A leucine on a helix near the end of the target chain sat at the centre of this binding site, with binder side chains gathered around it. The target was a bacterial Nudix hydrolase domain-containing protein, possibly a single domain of it, and the binder was a nanobody. All structures and binding outcomes here were predictions, with no measured affinities behind them.

Target sequence: MLKYDKLIRPIAISIIRKNDSILVYERIDDISKEKFYRLVGGCIEFGELSRDALKREFQEELSLEIKNCKLLSTFESIFTFNTVKMHETVFLYASDFKDPNIYNKKNIEGLEGSRKFNAVWISVSDFLNEKYKIYPKEIVQYL

Starting nanobody: EVQLVESGGGLVQAGGSLRLSCVASGISIEGIQLAWYRQPPGNERDWVATINEFGIYYADSVKGRFTVSRDNAKNTLYLQMNSLEPEDTATYYCWDYKNEIWGQGTLVTVSS

Predicted complex (target, then binder):
Amino acid sequence: MLKYDKLIRPIAISIIRKNDSILVYERIDDISKEKFYRLVGGCIEFGELSRDALKREFQEELSLEIKNCKLLSTFESIFTFNTVKMHETVFLYASDFKDPNIYNKKNIEGLEGSRKFNAVWISVSDFLNEKYKIYPKEIVQYL
Amino acid sequence: EVQLVESGGGLVQAGGSLRLSCVASGISIEGIQLAWYRQPPGNERDWVATINEFGIYYADSVKGRFTVSRDNAKNTLYLQMNSLEPEDTATYYCWDYKNEIWGQGTLVTVSS
């Protein structure tokens, strides 16, 4: 009886690298209690190019500008979160922060609408060795 | 079909050295992300090292003792293991992140 909640979401997300670490934020599946990480980004809006969506999302969520946005790959990600089947079309970028002082911050406070989150630097090794999970899992191929 | 085949394991005394090989077929190893894992007897597989286009990453327990390299002409990934300790006793596997393929493993036994 889920008559209308099947959406394919085009999203733009970016790897931001600091030495051997990347900027991520934590999510928890409320049902399975699985903890995982995501890259900063969000939905591409109608009439918007994926690169422009990426820049907009960083400005909206972190109040920070990014530069050197390079498209690494596009792929599909189909997964279950909180028992809901999710379908994303993913534009994966590599980018840099424009302000070099941001790389000195231990964590970066973000706001998606009214939801607060913290973006943190996590060692690439912790994703490569599967100590931590990052989704979509295809991201690991680009670390 | 993609296959990974490890070899070079054996019995070695503590302080000794071994070089493991992982020969790939059905895929070129050039530039791709590959890993070494090991499974000590009675334990789960532990990550040892990963090589990709950005560099080579090592577990803390092996840094300075183990070295990863690849020979694209032979389509082979190597693990040079020096200053071996009894705690290094394990079956060693290579792993391809993209295809999610394990090799069959090669046993390394380090005697005290």
């Amino acid at each position: 009886m889920l008559k209308y909640d099947k959406l394919i979401r085009p999203i733009a997300i970016s790897i931001i690298r600091k030495n051997d670490s990347i900027l991520v934020y934590e999510r928890i599946d409320d049902i399975s209690k699985e903890k995982f990480y995501r890259l900063v980004g969000g939905c591409i809006e109608f009439g918007e190019l994926s690169r422009d969506a990426l820049k907009r999302e960083f400005q909206e969520e972190l109040s920070l500008e990014i530069k050197n946005c390079k498209l690494l790959s596009t792929f599909e990600s189909i997964f279950t979160f909180n028992t809901v089947k999710m379908h994303e079309t993913v534009f994966l970028y590599a980018s840099d922060f424009k302000d070099p002082n941001i790389y000195n911050k231990k964590n970066i406070e973000g706001l998606e609408g009214s939801r607060k989150f913290n973006a943190v630097w996590i060692s690439v090794s912790d994703f490569l060795n599967e100590k931590y999970k990052i989704y979509p899992k295809e991201i690991v191929q680009y670390l | 079909e993609v296959q990974l085949v490890e070899s070079g394991g054996g019995l070695v005394q503590a302080g000794g050295s071994l070089r493991l090989s992982c020969v790939a077929s059905g895929i070129s190893i050039e530039g791709i992300q590959l890993a070494w894992y090991r499974q000590p007897p009675g334990n789960e597989r532990d990550w040892v090292a990963t090589i990709n286009e950005f560099g080579i990453y090592y577990a803390d327990s092996v840094k300075g003792r183990f070295t990863v390299s690849r020979d694209n002409a032979k389509n082979t990934l190597y693990l040079q293991m020096n200053s071996l300790e009894p705690e290094d006793t394990a079956t060693y596997y290579c792993w391809d992140y993209k295809n999610e393929i394990w090799g069959q493993g090669t046993l390394v036994t380090v005697s005290s």

Numbering runs sequentially along each chain and follows no antibody scheme. That central target leucine, L128, met the binder's T50, Y57 and Y97. Nearby, binder Q33 hydrogen-bonded to the backbone of target V140, framework W47 rested on target N129, and binder E100 formed a salt bridge with target K137. Each mutant was made from the working design, the best one found up to that point, and compared with it.

## Mutant 1: N52->W

When N52->W was put into the binder, predicted affinity fell. This CDR2 asparagine had only grazed L143, the target's last residue. With tryptophan the complex could not be modelled reliably, perhaps because the bulky ring lacked room. The starting design was kept.

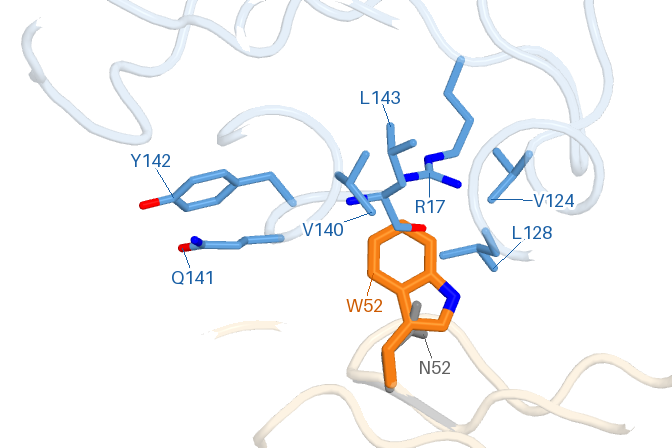
N52->W overlaid on the earlier pose near target V140, Q141 and L143, with the old side chain gray, the new one orange and target residues blue. Dashes in these pictures mark polar contacts in a single prediction; some don't hold up in repeat predictions, and the text doesn't count them.

## Mutant 2: F54->K

In terms of predicted binding, F54->K was a step backward. The CDR2 phenylalanine had lain against target R17 and L143, whereas the lysine mutant had no dependable pose. Losing a flat hydrophobic ring and bringing a positive charge near an arginine could both have hurt. F54 stayed.

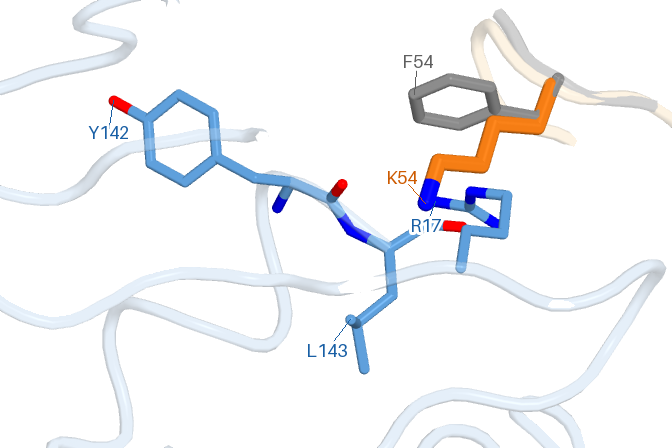
F54->K overlaid on the earlier pose beside target R17, Y142 and L143.

## Mutant 3: Q33->A + E53->A

Introduced together, Q33->A + E53->A greatly improved predicted binding. In CDR1, A33 gave up the glutamine's hydrogen bond to the target V140 backbone, but packed against V140 and Q141 and bonded to Q141 through its own backbone. In CDR2, E53 had made no consistent contact, and A53 only brushed Q141.

The neighbours shifted too. Binder N52 now bonded to the V140 backbone and leaned on Q141, and W47 reached target L128, while F54 left target R17 and L143 and Y57 left target D20. Shorter side chains may have let the loops settle closer, though neither edit could be credited alone. This became the working design.

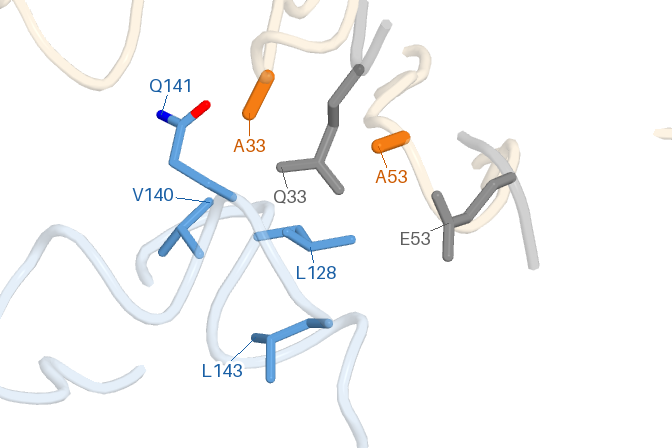
Q33->A + E53->A beside target L128, V140, Q141 and L143.

## Mutant 4: Y57->F

For Y57->F, predicted binding pointed sharply downward. In the working design, this CDR2 tyrosine lay on target V124 and L128 and hydrogen-bonded to the backbone of L143. Phenylalanine removed only the hydroxyl, yet no trustworthy pose emerged, suggesting that the bond helped fix the binder in place. Y57 was retained.

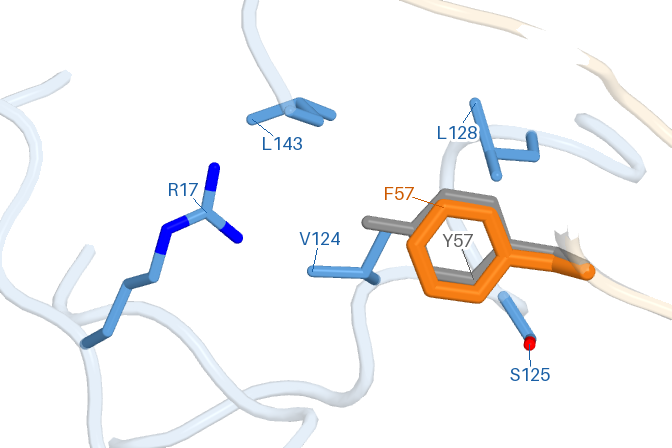
Y57->F overlaid on the earlier pose near target V124, L128 and L143.

## Mutant 5: K98->Q

With K98->Q in the binder, predicted affinity held about level. The CDR3 lysine had scarcely reached target Q141. Glutamine bonded to target E138 and, through its backbone, to K137. These new hydrogen bonds brought no clear benefit, possibly because exposed polar groups bond about as well to water. The edit was not carried forward.

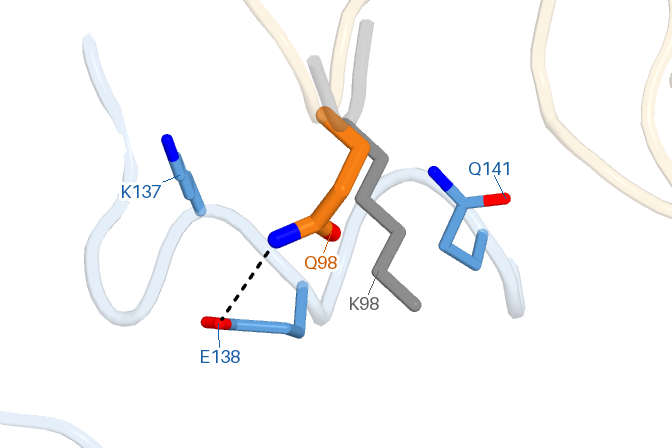
K98->Q beside target K137, E138 and Q141.

## Mutant 6: Y57->E

Y57->E was a large step backward in modelled binding and left the binder without a reliable placement. Glutamate lacked the ring that had covered target V124 and L128, and it could not normally donate a hydrogen bond to the L143 backbone. A charge probably suited this hydrophobic patch poorly. The working design stood.

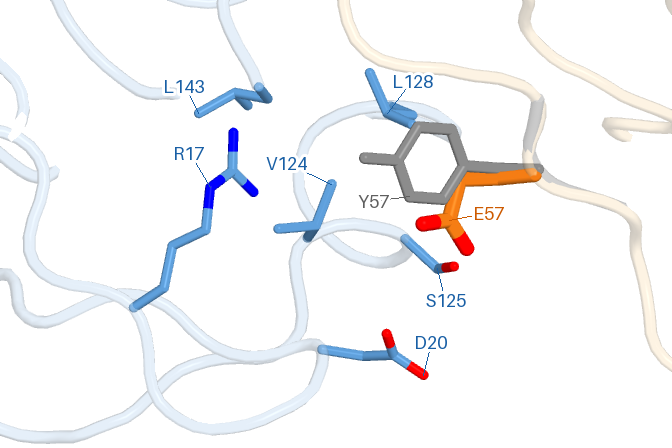
Y57->E overlaid on the earlier pose near target D20, V124, L128 and L143.

## Mutant 7: T50->Y + Y97->L

The pair T50->Y + Y97->L severely impaired predicted binding. T50 in CDR2 had rested on target L128, while Y97 in CDR3 had covered L128 and V140 and bonded to the L128 backbone. The mutant's pose was uncertain. Crowding at position 50, loss of the tyrosine at 97, or both could have been responsible, and neither edit was kept.

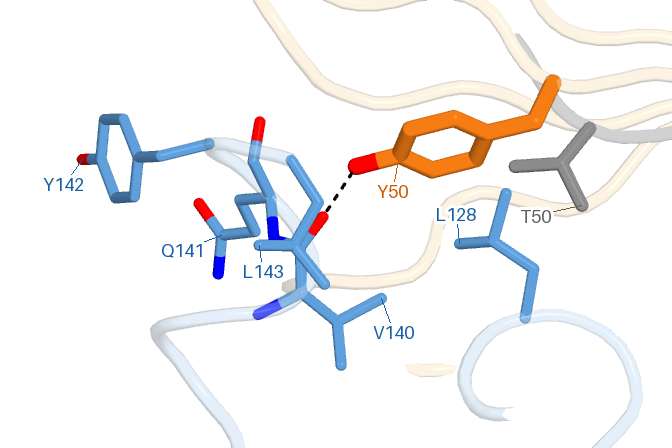
T50->Y beside target L128, V140 and L143.

## Mutant 8: N52->H

N52->H sent predicted binding steeply down. Histidine kept the asparagine's packing on target Q141, added packing on L143, and traded the hydrogen bond to the V140 backbone for one to the L143 backbone. These contacts did not explain the drop, although the earlier tryptophan result also suggested that rings fitted badly here. The edit was discarded.

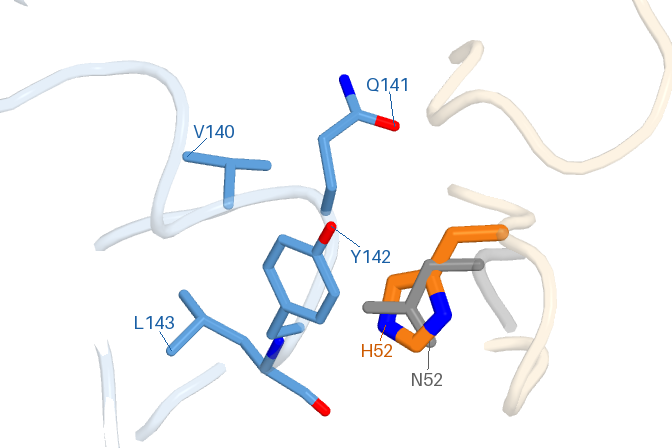
N52->H beside target V140, Q141 and L143.

## Mutant 9: Y57->E + Y97->L

When Y57->E + Y97->L went into the binder, predicted affinity fell heavily. The pair removed both tyrosines that had flanked target L128 and bonded to the target backbone, and no credible pose remained. Since Y57->E had caused a large loss by itself, the leucine's share could not be judged. Both tyrosines stayed.

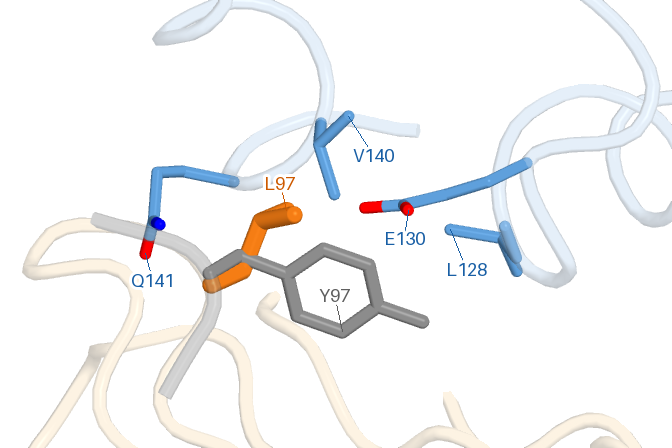
Y97->L overlaid on the earlier pose near target L128, E130 and V140.

## Mutant 10: Y97->F

In modelled binding, Y97->F fell far behind the working design. The ring still covered target L128 and V140 and now touched E130, but its hydrogen bond to the L128 backbone was gone. Binder T50 bonded to that backbone instead, and K98 met target E138. Meanwhile, binder W47 lost target S125 and L128, and Y57 lost V124. The hydroxyl therefore seemed to help seat the wider interface, and Y97 was kept.

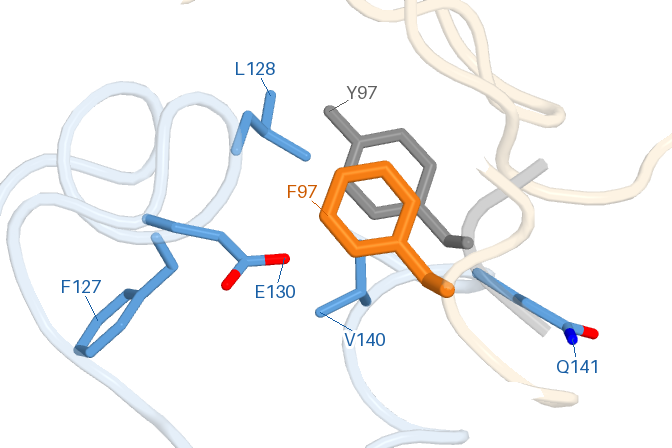
Y97->F beside target L128, E130 and V140.

## Mutant 11: A33->V + Y57->F

Once introduced, A33->V + Y57->F strongly weakened predicted binding. Valine preserved the alanine's contacts with target V140 and Q141, but F57 held only L128, losing V124 and the bond to L143. Binder Y97 came off L128 and touched E130, and W47 left S125. New backbone-directed bonds from binder T50 to L128 and A53 to Q141 did not compensate. Y57->F had been similarly costly alone, so the valine's effect remained unclear. Neither edit was adopted.

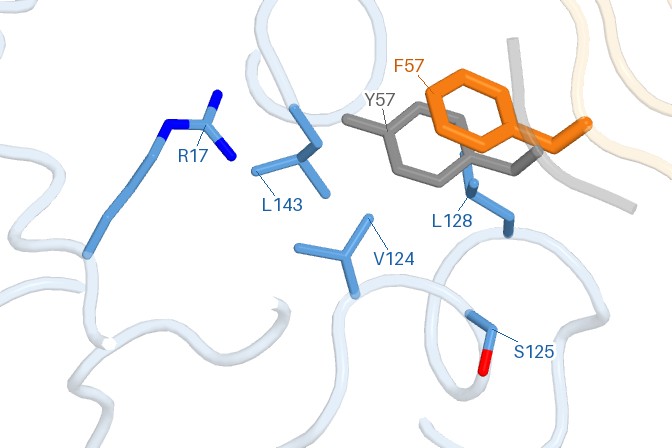
Y57->F beside target V124, L128 and L143.

## Mutant 12: T50->I + Y97->R

For T50->I + Y97->R, the predicted direction of binding was sharply downward, with no convincing pose. Both original residues had pressed on target L128. Isoleucine added bulk there, while arginine put a flexible, charged chain where a ring had covered L128 and V140. Losing Y97 was a plausible cause, but the edits were not separated. The working design was unchanged.

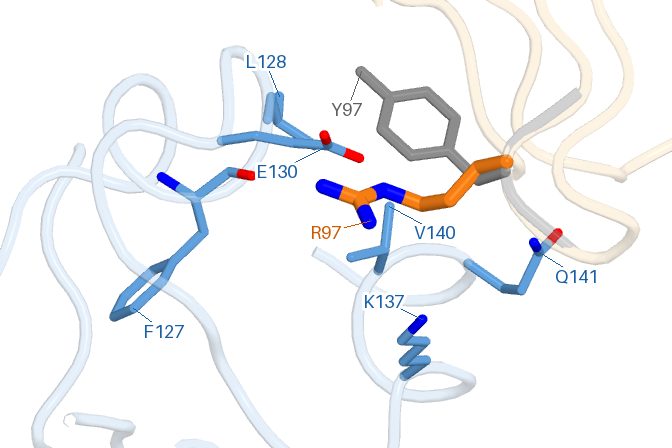
Y97->R overlaid on the earlier pose near target L128, K137 and V140.

## Mutant 13: I32->L + F54->Y

With I32->L + F54->Y in the binder, predicted affinity rose. L32 in CDR1 skimmed target Q141 just as isoleucine had, and Y54 lay against target Y142 just as phenylalanine had. Elsewhere, binder A33 lost its packing on V140 and E100 its packing on K137. The contacts offered no explanation for the gain, nor a way to assign it to either edit. Both were carried into the new working design.

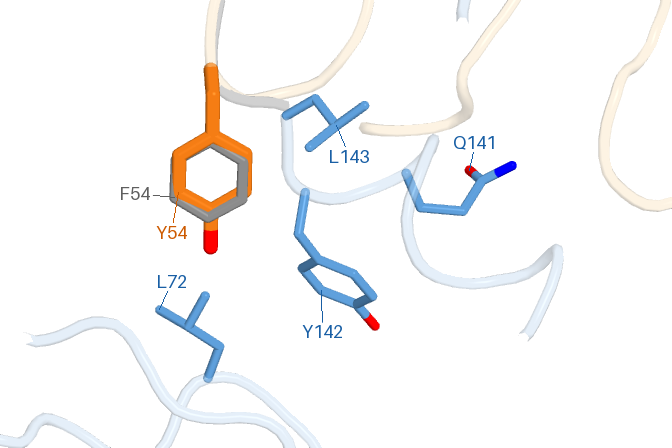
F54->Y beside target L72, Q141, Y142 and L143.

## Mutant 14: G31->R + T50->P

In terms of predicted binding, G31->R + T50->P was a major setback, and the complex could not be placed with confidence. G31 in CDR1 had only just reached target Q141, and T50 had packed on L128. Replacing a flexible glycine could have strained CDR1, while proline could have disrupted the backbone at the start of CDR2. Both edits were dropped.

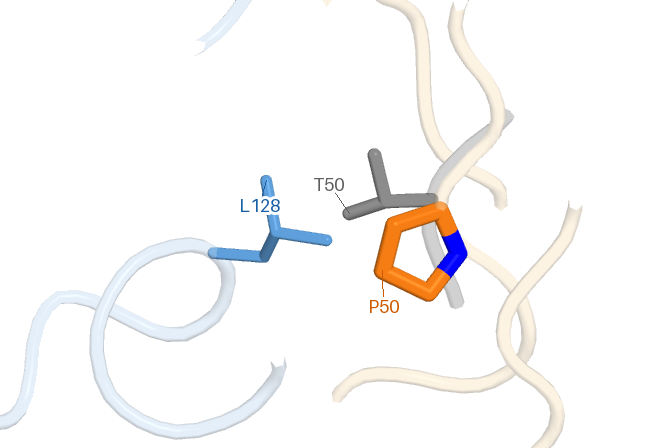
T50->P beside target L128.

## Mutant 15: Y57->F

Introduced into the updated working design, Y57->F badly impaired predicted binding. The tyrosine now packed on target L143 as well as V124 and L128, and still bonded to the L143 backbone. Without the hydroxyl, the pose again became unreliable, so the edits at positions 32 and 54 had apparently not relieved the dependence on it. Y57 remained.

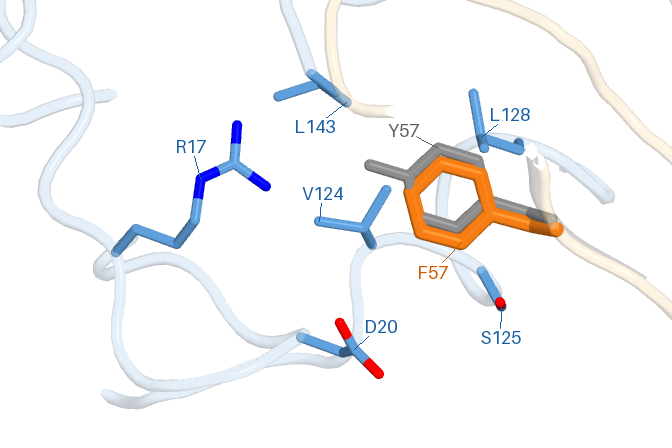
Y57->F overlaid on the earlier pose near target R17, V124, L128 and L143.

## Mutant 16: A33->V + Y57->F

In this background, A33->V + Y57->F drove predicted binding far down. V33 packed on target V140 as well as Q141, but lost the alanine's backbone bond to Q141. F57 kept only L128, and binder W47 slipped off that leucine. A backbone bond between binder A53 and Q141, and contact between binder Y97 and E130, did not make up the loss. The missing hydroxyl was again the likely cause, and the pair was set aside.

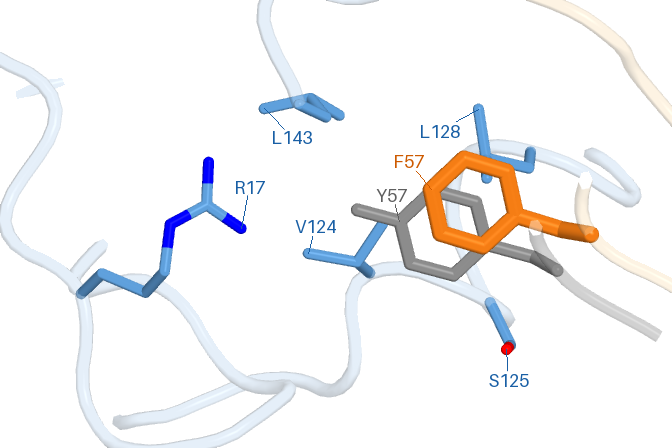
Y57->F with target V124, S125, L128 and L143.

## Mutant 17: N52->T

When N52->T was put into the binder, predicted affinity rose. Threonine gave up the asparagine's bond to the target V140 backbone and its contact with Q141, and packed on L143 instead. Histidine had also reached L143 and fared poorly, so that contact alone was not the explanation. Taken with tryptophan, the results suggested that a compact side chain fitted this position best. The edit was kept.

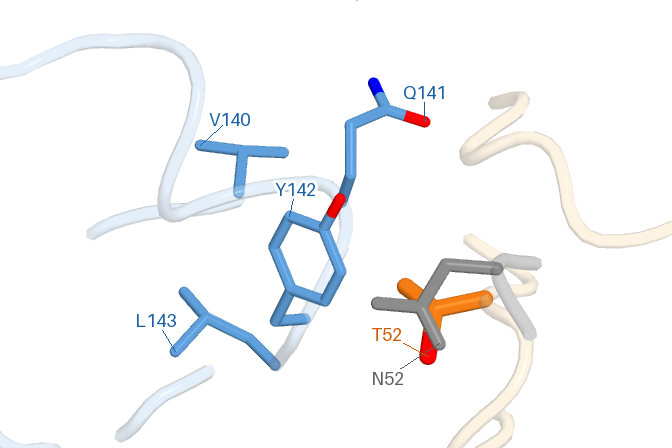
N52->T beside target V140, Q141 and L143.

## What the target wanted

Mutant 17 was the best design overall, carrying I32->L + Q33->A + N52->T + E53->A + F54->Y. Its interface was modelled with confidence, and its predicted binding was far better than that of the starting nanobody.

Final nanobody: EVQLVESGGGLVQAGGSLRLSCVASGISIEGLALAWYRQPPGNERDWVATITAYGIYYADSVKGRFTVSRDNAKNTLYLQMNSLEPEDTATYYCWDYKNEIWGQGTLVTVSS

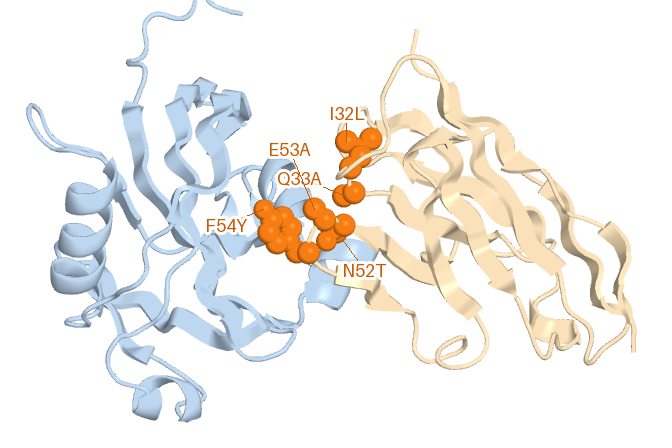
The whole final complex, with the target pale blue, the binder pale orange and side chains that differ from the start shown as orange spheres.

Above all, the predictions favored tyrosine at binder positions 57 and 97. Each laid a ring on the hydrophobic surface around target L128 and bonded to the target backbone, Y57 at L143 and Y97 at L128. Even phenylalanine was a costly substitute at either position.

Along the target's C-terminal stretch, the predictions favored compact binder residues: A33 against Q141, introduced together with A53, and T52 against L143. An aromatic ring suited position 54, where tyrosine, introduced with L32, lay on target Y142. Binder W47 on S125, L128 and N129, T50 on L128, and the E100 salt bridge to K137 completed the interface. W47 and E100 were never varied, and T50 changed only alongside other edits, so their requirements remained open.

The predictions argued against removing either anchoring hydroxyl, placing glutamate at 57 or lysine at 54, and putting a ring at 52. Extra hydrogen bonds from position 98 brought no evident gain, and the best predicted binding came from keeping the two tyrosine anchors with small side chains at 33, 52 and 53.